Antibody Fv substitutions against the RimM PRC barrel domain

The target is the PRC barrel domain of ribosome maturation factor RimM from Clavibacter sepedonicus.

Target sequence: PDAWYDHQLVGLKVLRDGVEVGTVSLVDHFPAQDLLHVDTPSGTVLVPFVQAIVPSVDVEAGTLVITPPLGL

Starting Fv, numbered sequentially along each chain: VH: QVQLQQPGAELVKPGASVKVSCKASGYTDDFFLFYWVKQRPGQGLEWIGRILALSGAANYNQKFKGKATLTVDKSSSTAYMQLSSLTSEDSAVYYCAIAKLFTPPNLKYWGQGTSVTVSS VL: DIVMTQSQKFMSTSVGDRVSVTCKASQNVNKHLAWYQQKPGQSPKALIYSASNRLSGVPDRFTGSGSGTDFTLTISNVQSEDLAEYFCQQSRGGVHTFGAGTKLELK

Computed backbone of the complex, before any changes:
């Protein structure tokens, strides 16, 4: 399975619908599931680090894509 | 409207365990965390841990590892906190609260608290 | 853990006054700071999130300010119903910590 170290994730630019919405500031570790802390202009939000919500991570490009559920 | 329902009181003996429930109603999805907070009489608020409603994954304030165990029953939207090896130091009001994912976390919705009394 | 310090345990005030409750973080928490009000026998009530954003239904006499490590909750035109304890909480770190609280009492 895909695995990343915290230092590879912290600092990544977070994209939603192709638009930068924030930056990963912390990887919040839970058993079998992490939450990403994404710093946005309106505050830090919590994003589940699962394939359905974070379909791609590109450490080389410095980006991470999120697809929150519709209406969120 | 979101509501959190907790039992009002639990009287337990030293060395035993107690399981406190927190039932959430009024939500349309499972994208939230339950928070658990301890408050001893006349004291401030102390964060115990958080549990994801969808997955049941939990993390804890280090102080409460081994003392508290958090679980969730997703089908009933009910979170549980079990306190083990009870002592008089565990006598407190225990609150549950909810933070939503994908928004800045704030604890807008709180249960009314469960008063746990540990008596010999 | 990020330690949240509320240096005043008690503050005395009068109806109509302006009072400021302070909170200091041991590390930079940016604007990830919330304020809660708790009246005797009641659950905490959220007042402010993200340092300065009032929740709906909170009177506009409650104002949050600050960023980084130094934060203030200001209550203008204090009312008798504002008798309560006020707690700050940071949400930047993995462990969300509370200040010890400041009890506001009338003279």
């Amino acid at each position: 399975p895909d695995a990343w170290y915290d230092h590879q994730l912290v600092g990544l630019k977070v994209l939603r619908d192709g638009v930068e919405v924030g930056t990963v500031s912390l990887v919040d570790h839970f058993p079998a599931q992490d939450l990403l802390h994404v710093d946005t202009p309106s505050g830090t939000v919590l994003v589940p680090f699962v394939q359905a919500i974070v379909p791609s991570v590109d450490v080389e490009a410095g980006t991470l894509v999120i697809t929150p559920p519709l209406g969120l | 409207q979101v509501q959190l329902q907790q039992p009002g009181a639990e009287l337990v003996k030293p060395g035993a365990s107690v399981k406190v429930s927190c039932k959430a109603s009024g939500y349309t999805d499972d994208f939230f965390l339950f928070y658990w907070v301890k408050q001893r009489p006349g004291q401030g608020l102390e964060w115990i841990g958080r549990i994801l409603a969808l997955s049941g994954a939990a993390n804890y304030n280090q102080k409460f590892k081994g003392k508290a165990t958090l679980t969730v029953d997703k089908s009933s939207s009910t979170a549980y906190m079990q306190l083990s090896s009870l002592t008089s130091e565990d006598s407190a009001v225990y609150y549950c609260a909810i933070a939503k994912l994908f928004t800045p976390p704030n604890l807008k919705y709180w249960g009314q608290g469960t008063s746990v009394t540990v008596s010999s | 853990d990020i330690v949240m310090t509320q240096s005043q345990k008690f503050m005395s005030t009068s109806v109509g006054d302006r009072v400021s409750v302070t909170c200091k973080a041991s590390q930079n928490v940016n604007k990830h700071l919330a304020w809660y009000q708790q009246k005797p026998g009641q659950s905490p009530k959220a007042l402010i999130y993200s340092a300065s954003n009032r929740l709906s239904g909170v009177p506009d006499r409650f104002t949050g300010s600050g960023s980084g490590t130094d934060f203030t909750l200001t209550i203008s035109n204090v009312q008798s119903e504002d008798l309560a304890e006020y707690f700050c909480q940071q949400s930047r770190g993995g462990v969300h910590t509370f200040g010890a609280g400041t009890k506001l009492e009338l003279k």

All structures and outcomes here are predicted rather than measured, so real binding may differ.

1. VH N59F is a large predicted loss for binding. In the starting parent sequence, VH Asn59 in CDR-H2 rests against target Phe30. Pairing two aromatic rings sounds attractive, but with Phe here the Fv cannot be placed reliably on the target. The ring may be too bulky, or the site may need a polar group.

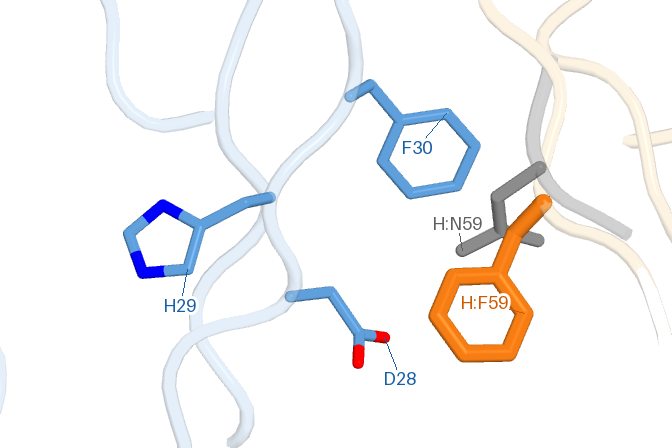
VH N59F beside target Asp28, His29 and Phe30, with the old side chain in gray, the new one in orange and target residues in blue. Here and below, any dashes link polar atoms that lie close in one sampled model; the discussion ignores those that don't recur across predictions.

2. Judged against the parent sequence, the VH N59L variant's modelled hold on the target is looser. The contact with target Phe30 again gives way to an uncertain binding mode. Leu is close to Asn in size, so bulk alone is an unlikely explanation. Both replacements remove the amide, which suggests that its hydrogen bonding ability matters. VH Asn59 stays.

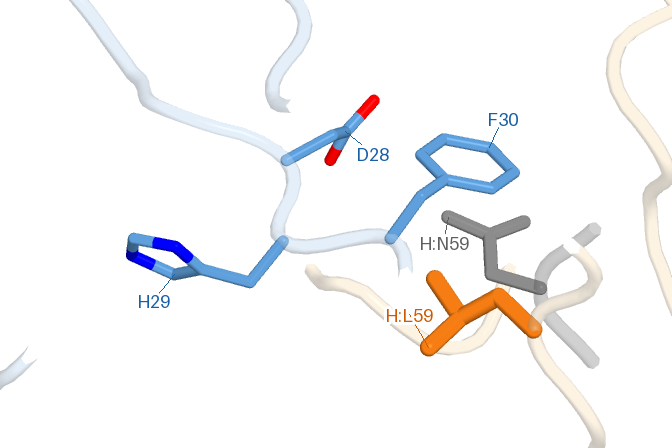
VH N59L with target Asp28, His29 and Phe30.

3. The VH P105W + VL H32Q + VL S50Q variant is predicted to bind far less strongly than the parent sequence. VH Pro105 (CDR-H3) and VL His32 (CDR-L1) both lie against target Thr44, while VL Ser50 (CDR-L2) grazes target Gly43. The variant has no dependable docked structure. Larger side chains may crowd this spot, though no single substitution can be blamed.

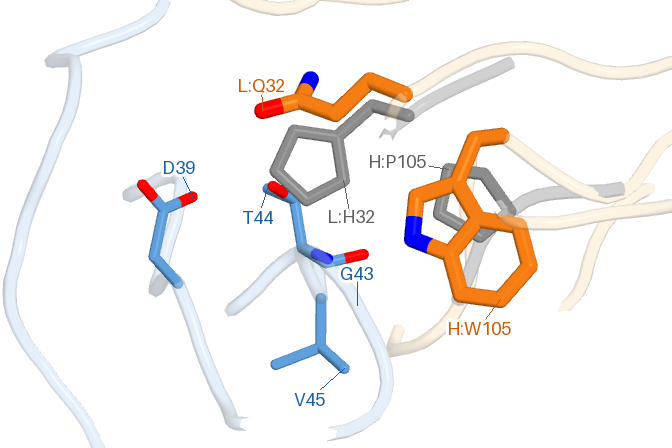
VL H32Q + VH P105W laid onto the parent's pose, near target Asp39, Gly43, Thr44 and Val45.

4. VH L33F + VH F102Y is expected to weaken binding greatly. VH Phe102 in CDR-H3 forms a backbone-to-backbone hydrogen bond with target Leu46 and nestles among target Val47, Pro48, Ile53, Pro68, Pro69 and Leu72. VH Leu33 in CDR-H1 brushes target Phe30, Leu35 and Leu46. With both changed, the complex is poorly defined. A hydroxyl would be costly to bury in such a nonpolar pocket, but the extra bulk at VH 33 could also be responsible.

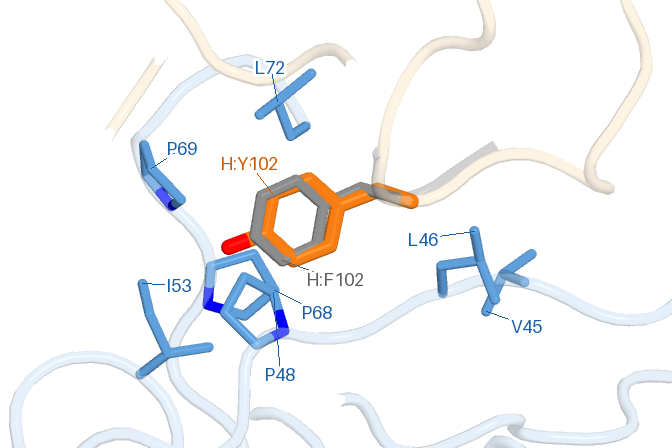
VH F102Y among target Leu46, Pro48, Ile53, Pro68, Pro69 and Leu72.

5. In silico, VH T103E + VL G93S should raise affinity for the target. VH Glu103 in CDR-H3 skims target Thr44, Val45 and Leu46, just as Thr did, and VL 93 in CDR-L3 makes no consistent contact as either Gly or Ser. The contacts don't explain the gain. Both substitutions enter the parent sequence.

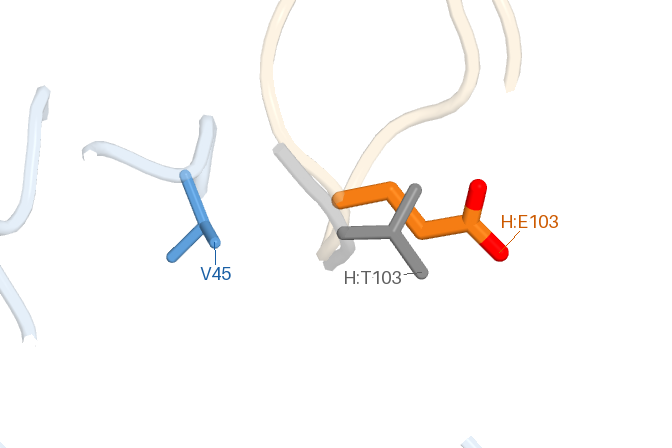
VH T103E next to target Val45.

6. VH R50K + VH L101G is a large computed loss for binding. VH Arg50 in CDR-H2 forms a salt bridge with target Asp28 and leans on target Phe30, while VH Leu101 in CDR-H3 covers target Leu35, Leu46 and Pro48. The variant finds no convincing orientation. Lys keeps the charge but lacks the reach and flat guanidinium of Arg, and Gly removes a hydrophobic side chain while loosening the loop. Either could account for the loss.

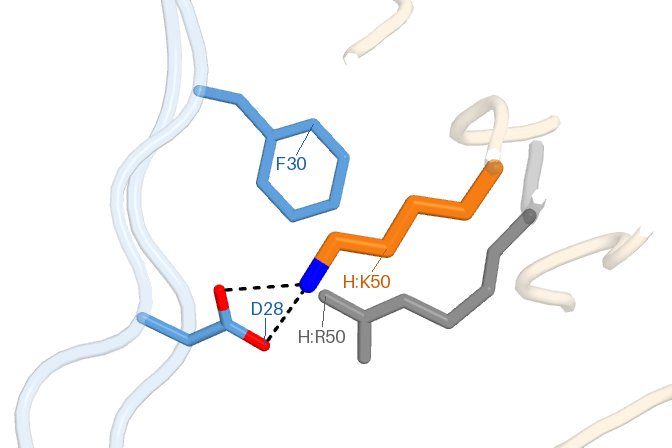
VH R50K with target Asp28 and Phe30.

7. Compared with the parent sequence, the VH A58T variant has a looser predicted grip. This CDR-H2 position makes only glancing contact with target Phe30 and Pro31, before and after, so the contacts offer no explanation. A beta-branched residue might disturb the neighboring VH Ala57 and Asn59, but that is a guess. VH Ala58 stays.

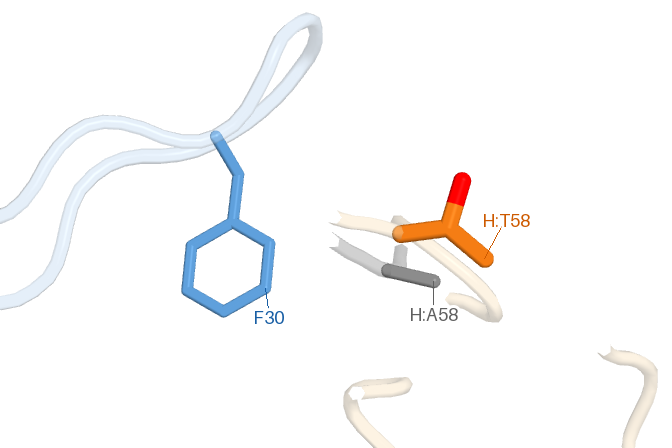
VH A58T near target Phe30.

8. It seems from the prediction that VH F102W + VH P105Y binds much less strongly than the parent sequence. In the parent, VH Phe102 fills the nonpolar pocket and VH Pro105 sits against target Thr44 and Leu46. The variant's placement is too uncertain to read contacts from. Trp may overfill the pocket, and losing Pro may reshape CDR-H3, but the two effects aren't separated.

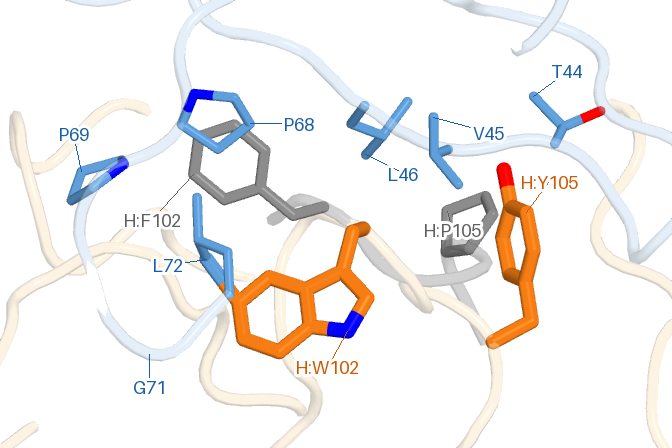
VH F102W + VH P105Y with target Thr44, Val45, Leu46, Pro68, Pro69 and Leu72.

9. The computed effect of VH A58L + VL H32S + VL R92M is to weaken binding sharply. Of the original residues, VL His32 has the closest contact, against target Thr44. VH Ala58 is at the fringe of target Phe30 and Pro31, and VL Arg92 in CDR-L3 just reaches target Leu26. No trustworthy complex emerges afterward. Lost packing, added bulk and a lost positive charge are all possible causes.

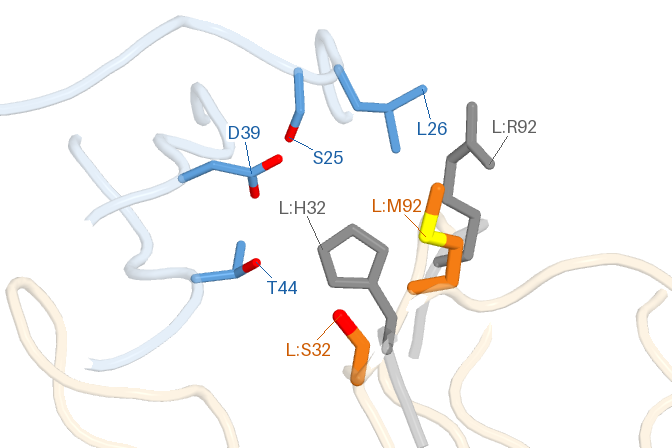
VL H32S + VL R92M with target Ser25, Leu26, Asp39 and Thr44.

10. In silico, VH R50V + VH L52M + VH S55T should lower affinity substantially. All three sit in CDR-H2, where VH Arg50 pairs with target Asp28, VH Leu52 fits against target Phe30, Gln33 and Leu35, and VH Ser55 hydrogen bonds to target Gln33. The variant's binding geometry is unresolved. Val cannot form the salt bridge, which makes it a reasonable suspect, although the milder substitutions may contribute.

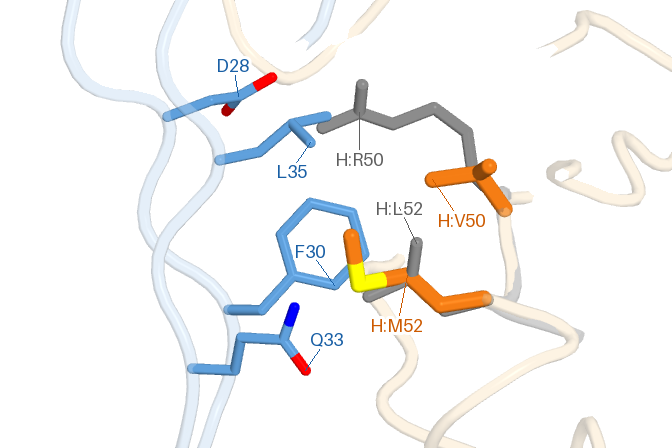
VH R50V + VH L52M with target Asp28, Phe30, Gln33 and Leu35.

11. VH L52D is a heavy loss for predicted binding. Leu covers target Phe30, Gln33 and Leu35, whereas the Asp variant settles into no clear position. Since this is a single substitution, the lesson is cleaner: this largely greasy patch probably needs a hydrophobic partner and cannot repay the cost of stripping water from a carboxylate.

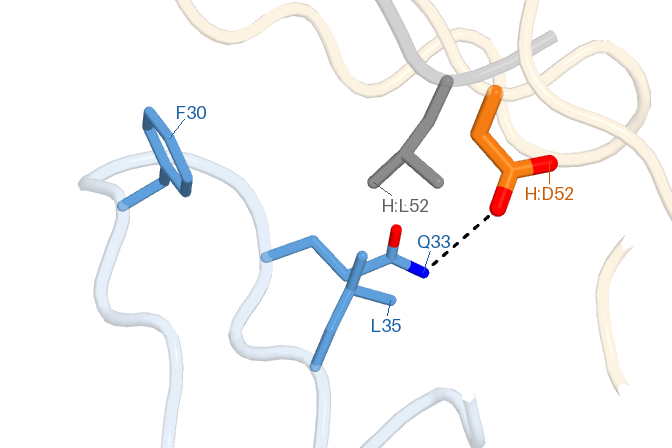
VH L52D facing target Phe30, Gln33 and Leu35.

12. Judged against the parent sequence, the VH F102I variant's computed hold is looser. Ile keeps the backbone hydrogen bond with target Leu46 and still meets target Pro48, Ile53, Pro68 and Pro69, but loses target Val47 and Leu72. Contacts of VH Phe31 with target Leu72 and of VH Leu33 with target Leu35 also disappear. Hydrophobicity alone appears insufficient, with the longer, flat ring filling the pocket better. VH Phe102 stays.

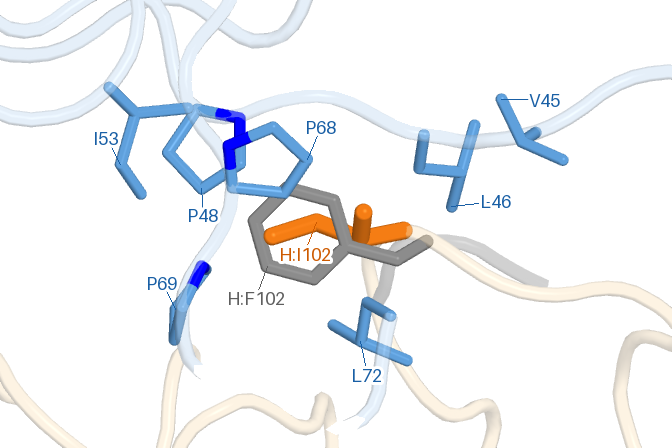
VH F102I among target Leu46, Pro48, Ile53, Pro68, Pro69 and Leu72.

13. The VH L52F + VH F102Y + VH P104T variant appears, as modelled, to bind far less strongly than the parent sequence. It alters both the residue covering target Phe30, Gln33 and Leu35 and the one in the pocket, along with VH Pro104 in CDR-H3, which grazes target Thr44 and Val45. No reliable arrangement is found. Tyr at VH 102 again accompanies a large loss, consistent with an unwelcome hydroxyl, but neither case isolates it.

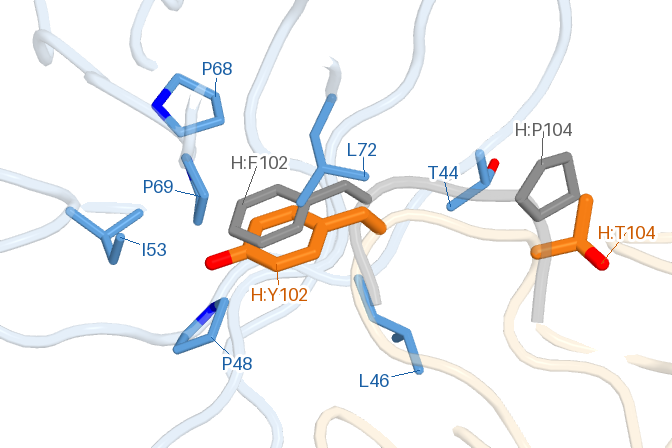
VH F102Y + VH P104T with target Thr44, Leu46, Pro48, Ile53, Pro68, Pro69 and Leu72.

14. VL N30R is predicted to strengthen binding. VL Asn30 in CDR-L1 has no lasting contact with the target, while Arg forms a salt bridge with target Asp39. The long, positive side chain presumably spans a gap that Asn cannot, adding an interaction at the rim while leaving the core residues in place. It joins the parent sequence.

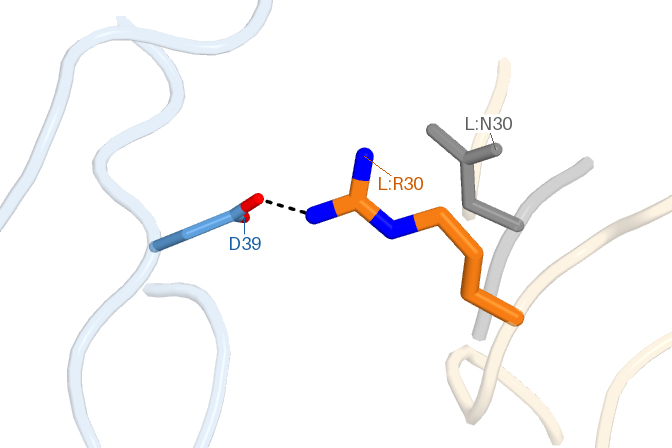
VL N30R with target Asp39.

15. In silico, VH F31W + VH P104D + VL H32D should raise affinity. In CDR-H1, VH Phe31 contacts target Pro69 and Leu72, while Trp keeps Pro69 and trades Leu72 for target Pro48 and Ile53. VH Asp104 stays peripheral, near target Thr44 and Val45. VL Asp32 retains the hydrogen bond that His makes to target Thr44 in the current parent, but gives up the packing there and brings a like charge close to target Asp39. Elsewhere, VH Asn59 gains a hydrogen bond to target Asp28, and VL Arg92 gains a salt bridge with target Asp39. The broader ring and new polar interactions may outweigh the repulsion, though no substitution can take the credit alone. All three are carried forward.

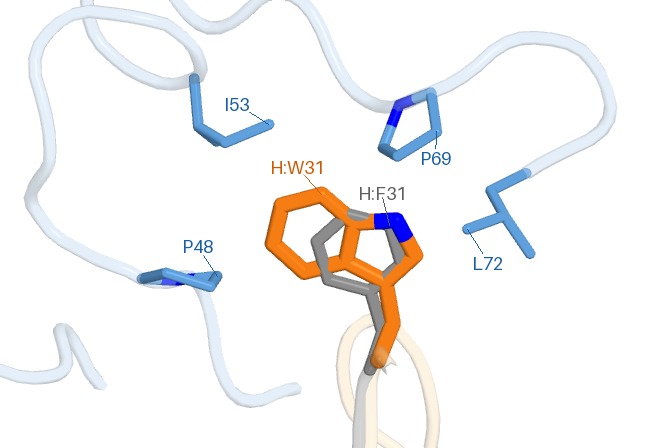
VH F31W with target Pro48, Ile53, Pro69 and Leu72.

16. Against the updated parent sequence, the VH A58T + VH D104P + VL G94L variant's predicted hold is much looser. It does add contacts: the restored VH Pro104 meets target Gly43 and Val45, VL Leu94 in CDR-L3 presses against target Leu26 and Asp28 where Gly only brushed them, and VL Ser50 hydrogen bonds to the backbone of target Ser42. VH Thr58 remains marginal. However, VH Leu33 loses its packing with target Phe30 and Leu35, as does VH Arg50 with target Phe30. The new rim contacts apparently fail to compensate for a loosened core.

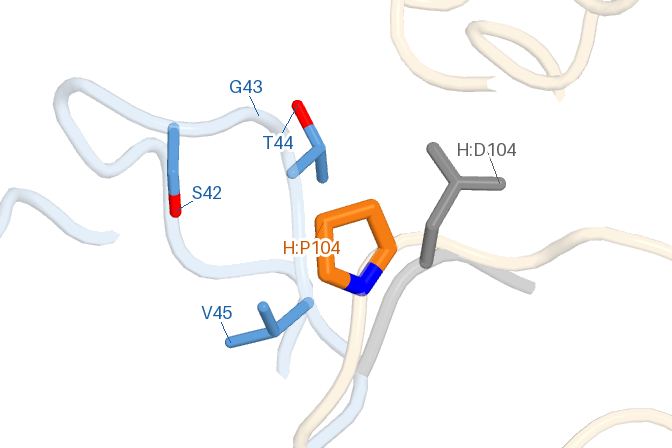
VH D104P with target Ser42, Gly43, Thr44 and Val45.

17. The VH D29F + VH A58T + VH D104P variant is expected to bind far less strongly than the parent sequence. VH 29 in CDR-H1 makes no stable contact either way, and the light contacts at VH 58 and 104 are unchanged. The differences lie elsewhere: VH Trp31 loses target Pro48 and Ile53, and VH Leu33 loses target Leu35, while VH Leu54 picks up target Pro48 and VL Arg92 picks up target Leu26. This suggests an indirect shift in how the loops sit. Because VH A58T is unfavorable alone, the result doesn't establish that VH Asp104 is needed.

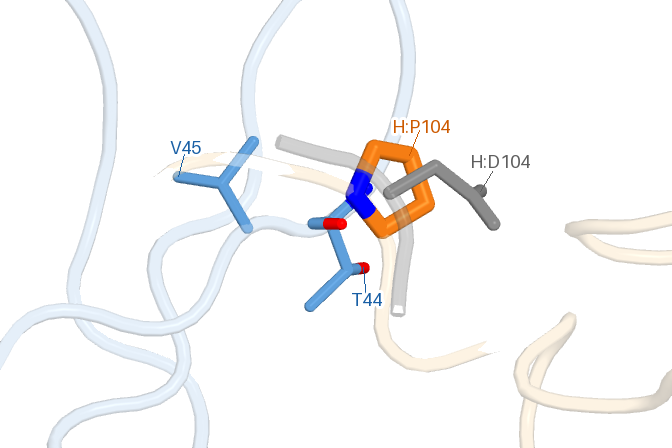
VH D104P with target Thr44 and Val45.

The best design overall is variant 15, which carries VH F31W + VH T103E + VH P104D + VL N30R + VL H32D + VL G93S. It is predicted to bind far better than the starting Fv, and its interface is modelled with confidence.

Final Fv: VH: QVQLQQPGAELVKPGASVKVSCKASGYTDDWFLFYWVKQRPGQGLEWIGRILALSGAANYNQKFKGKATLTVDKSSSTAYMQLSSLTSEDSAVYYCAIAKLFEDPNLKYWGQGTSVTVSS VL: DIVMTQSQKFMSTSVGDRVSVTCKASQNVRKDLAWYQQKPGQSPKALIYSASNRLSGVPDRFTGSGSGTDFTLTISNVQSEDLAEYFCQQSRSGVHTFGAGTKLELK

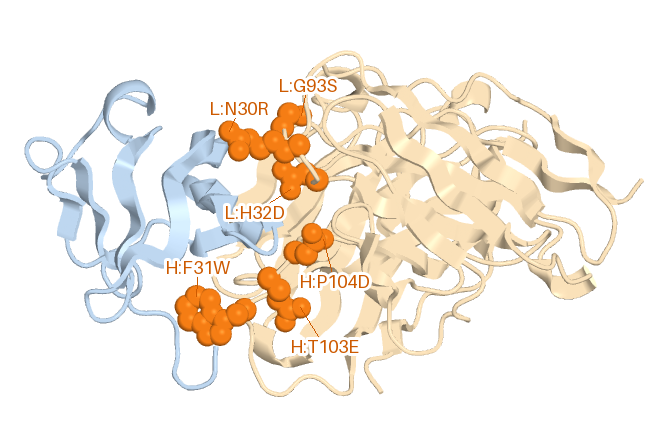
The whole final complex, with the target in pale blue, the Fv in pale orange and side chains that differ from the start as orange spheres.

The predictions favor a binder that covers two hydrophobic areas of this target. One is the pocket around target Pro48, Ile53, Pro68 and Pro69, best served by Phe at VH 102 with its backbone bonded to target Leu46, flanked by VH Trp31 and Leu101. VH Pro105 rests on target Leu46 nearby. The other is the patch at target Phe30 and Leu35, covered by the aliphatic VH Leu52 and Leu33, with the small VH Ala57 alongside.

Around these areas, the favored side chains are polar and well matched: VH Arg50 and Asn59 for target Asp28, VH Ser55 for target Gln33, a hydrogen bonding residue at VL 32 for target Thr44, and VL Arg30 and Arg92 for target Asp39. Of the retained substitutions, only VL N30R has a predicted benefit shown on its own.

The predictions argue against Asp at VH 52, Phe or Leu at VH 59, Thr at VH 58 and Ile at VH 102. Larger rings at VH 102 or 105 and replacements of VH Arg50 also look unfavorable, although that evidence comes only from combinations. New contacts at the rim seem worthwhile as long as the hydrophobic core stays seated.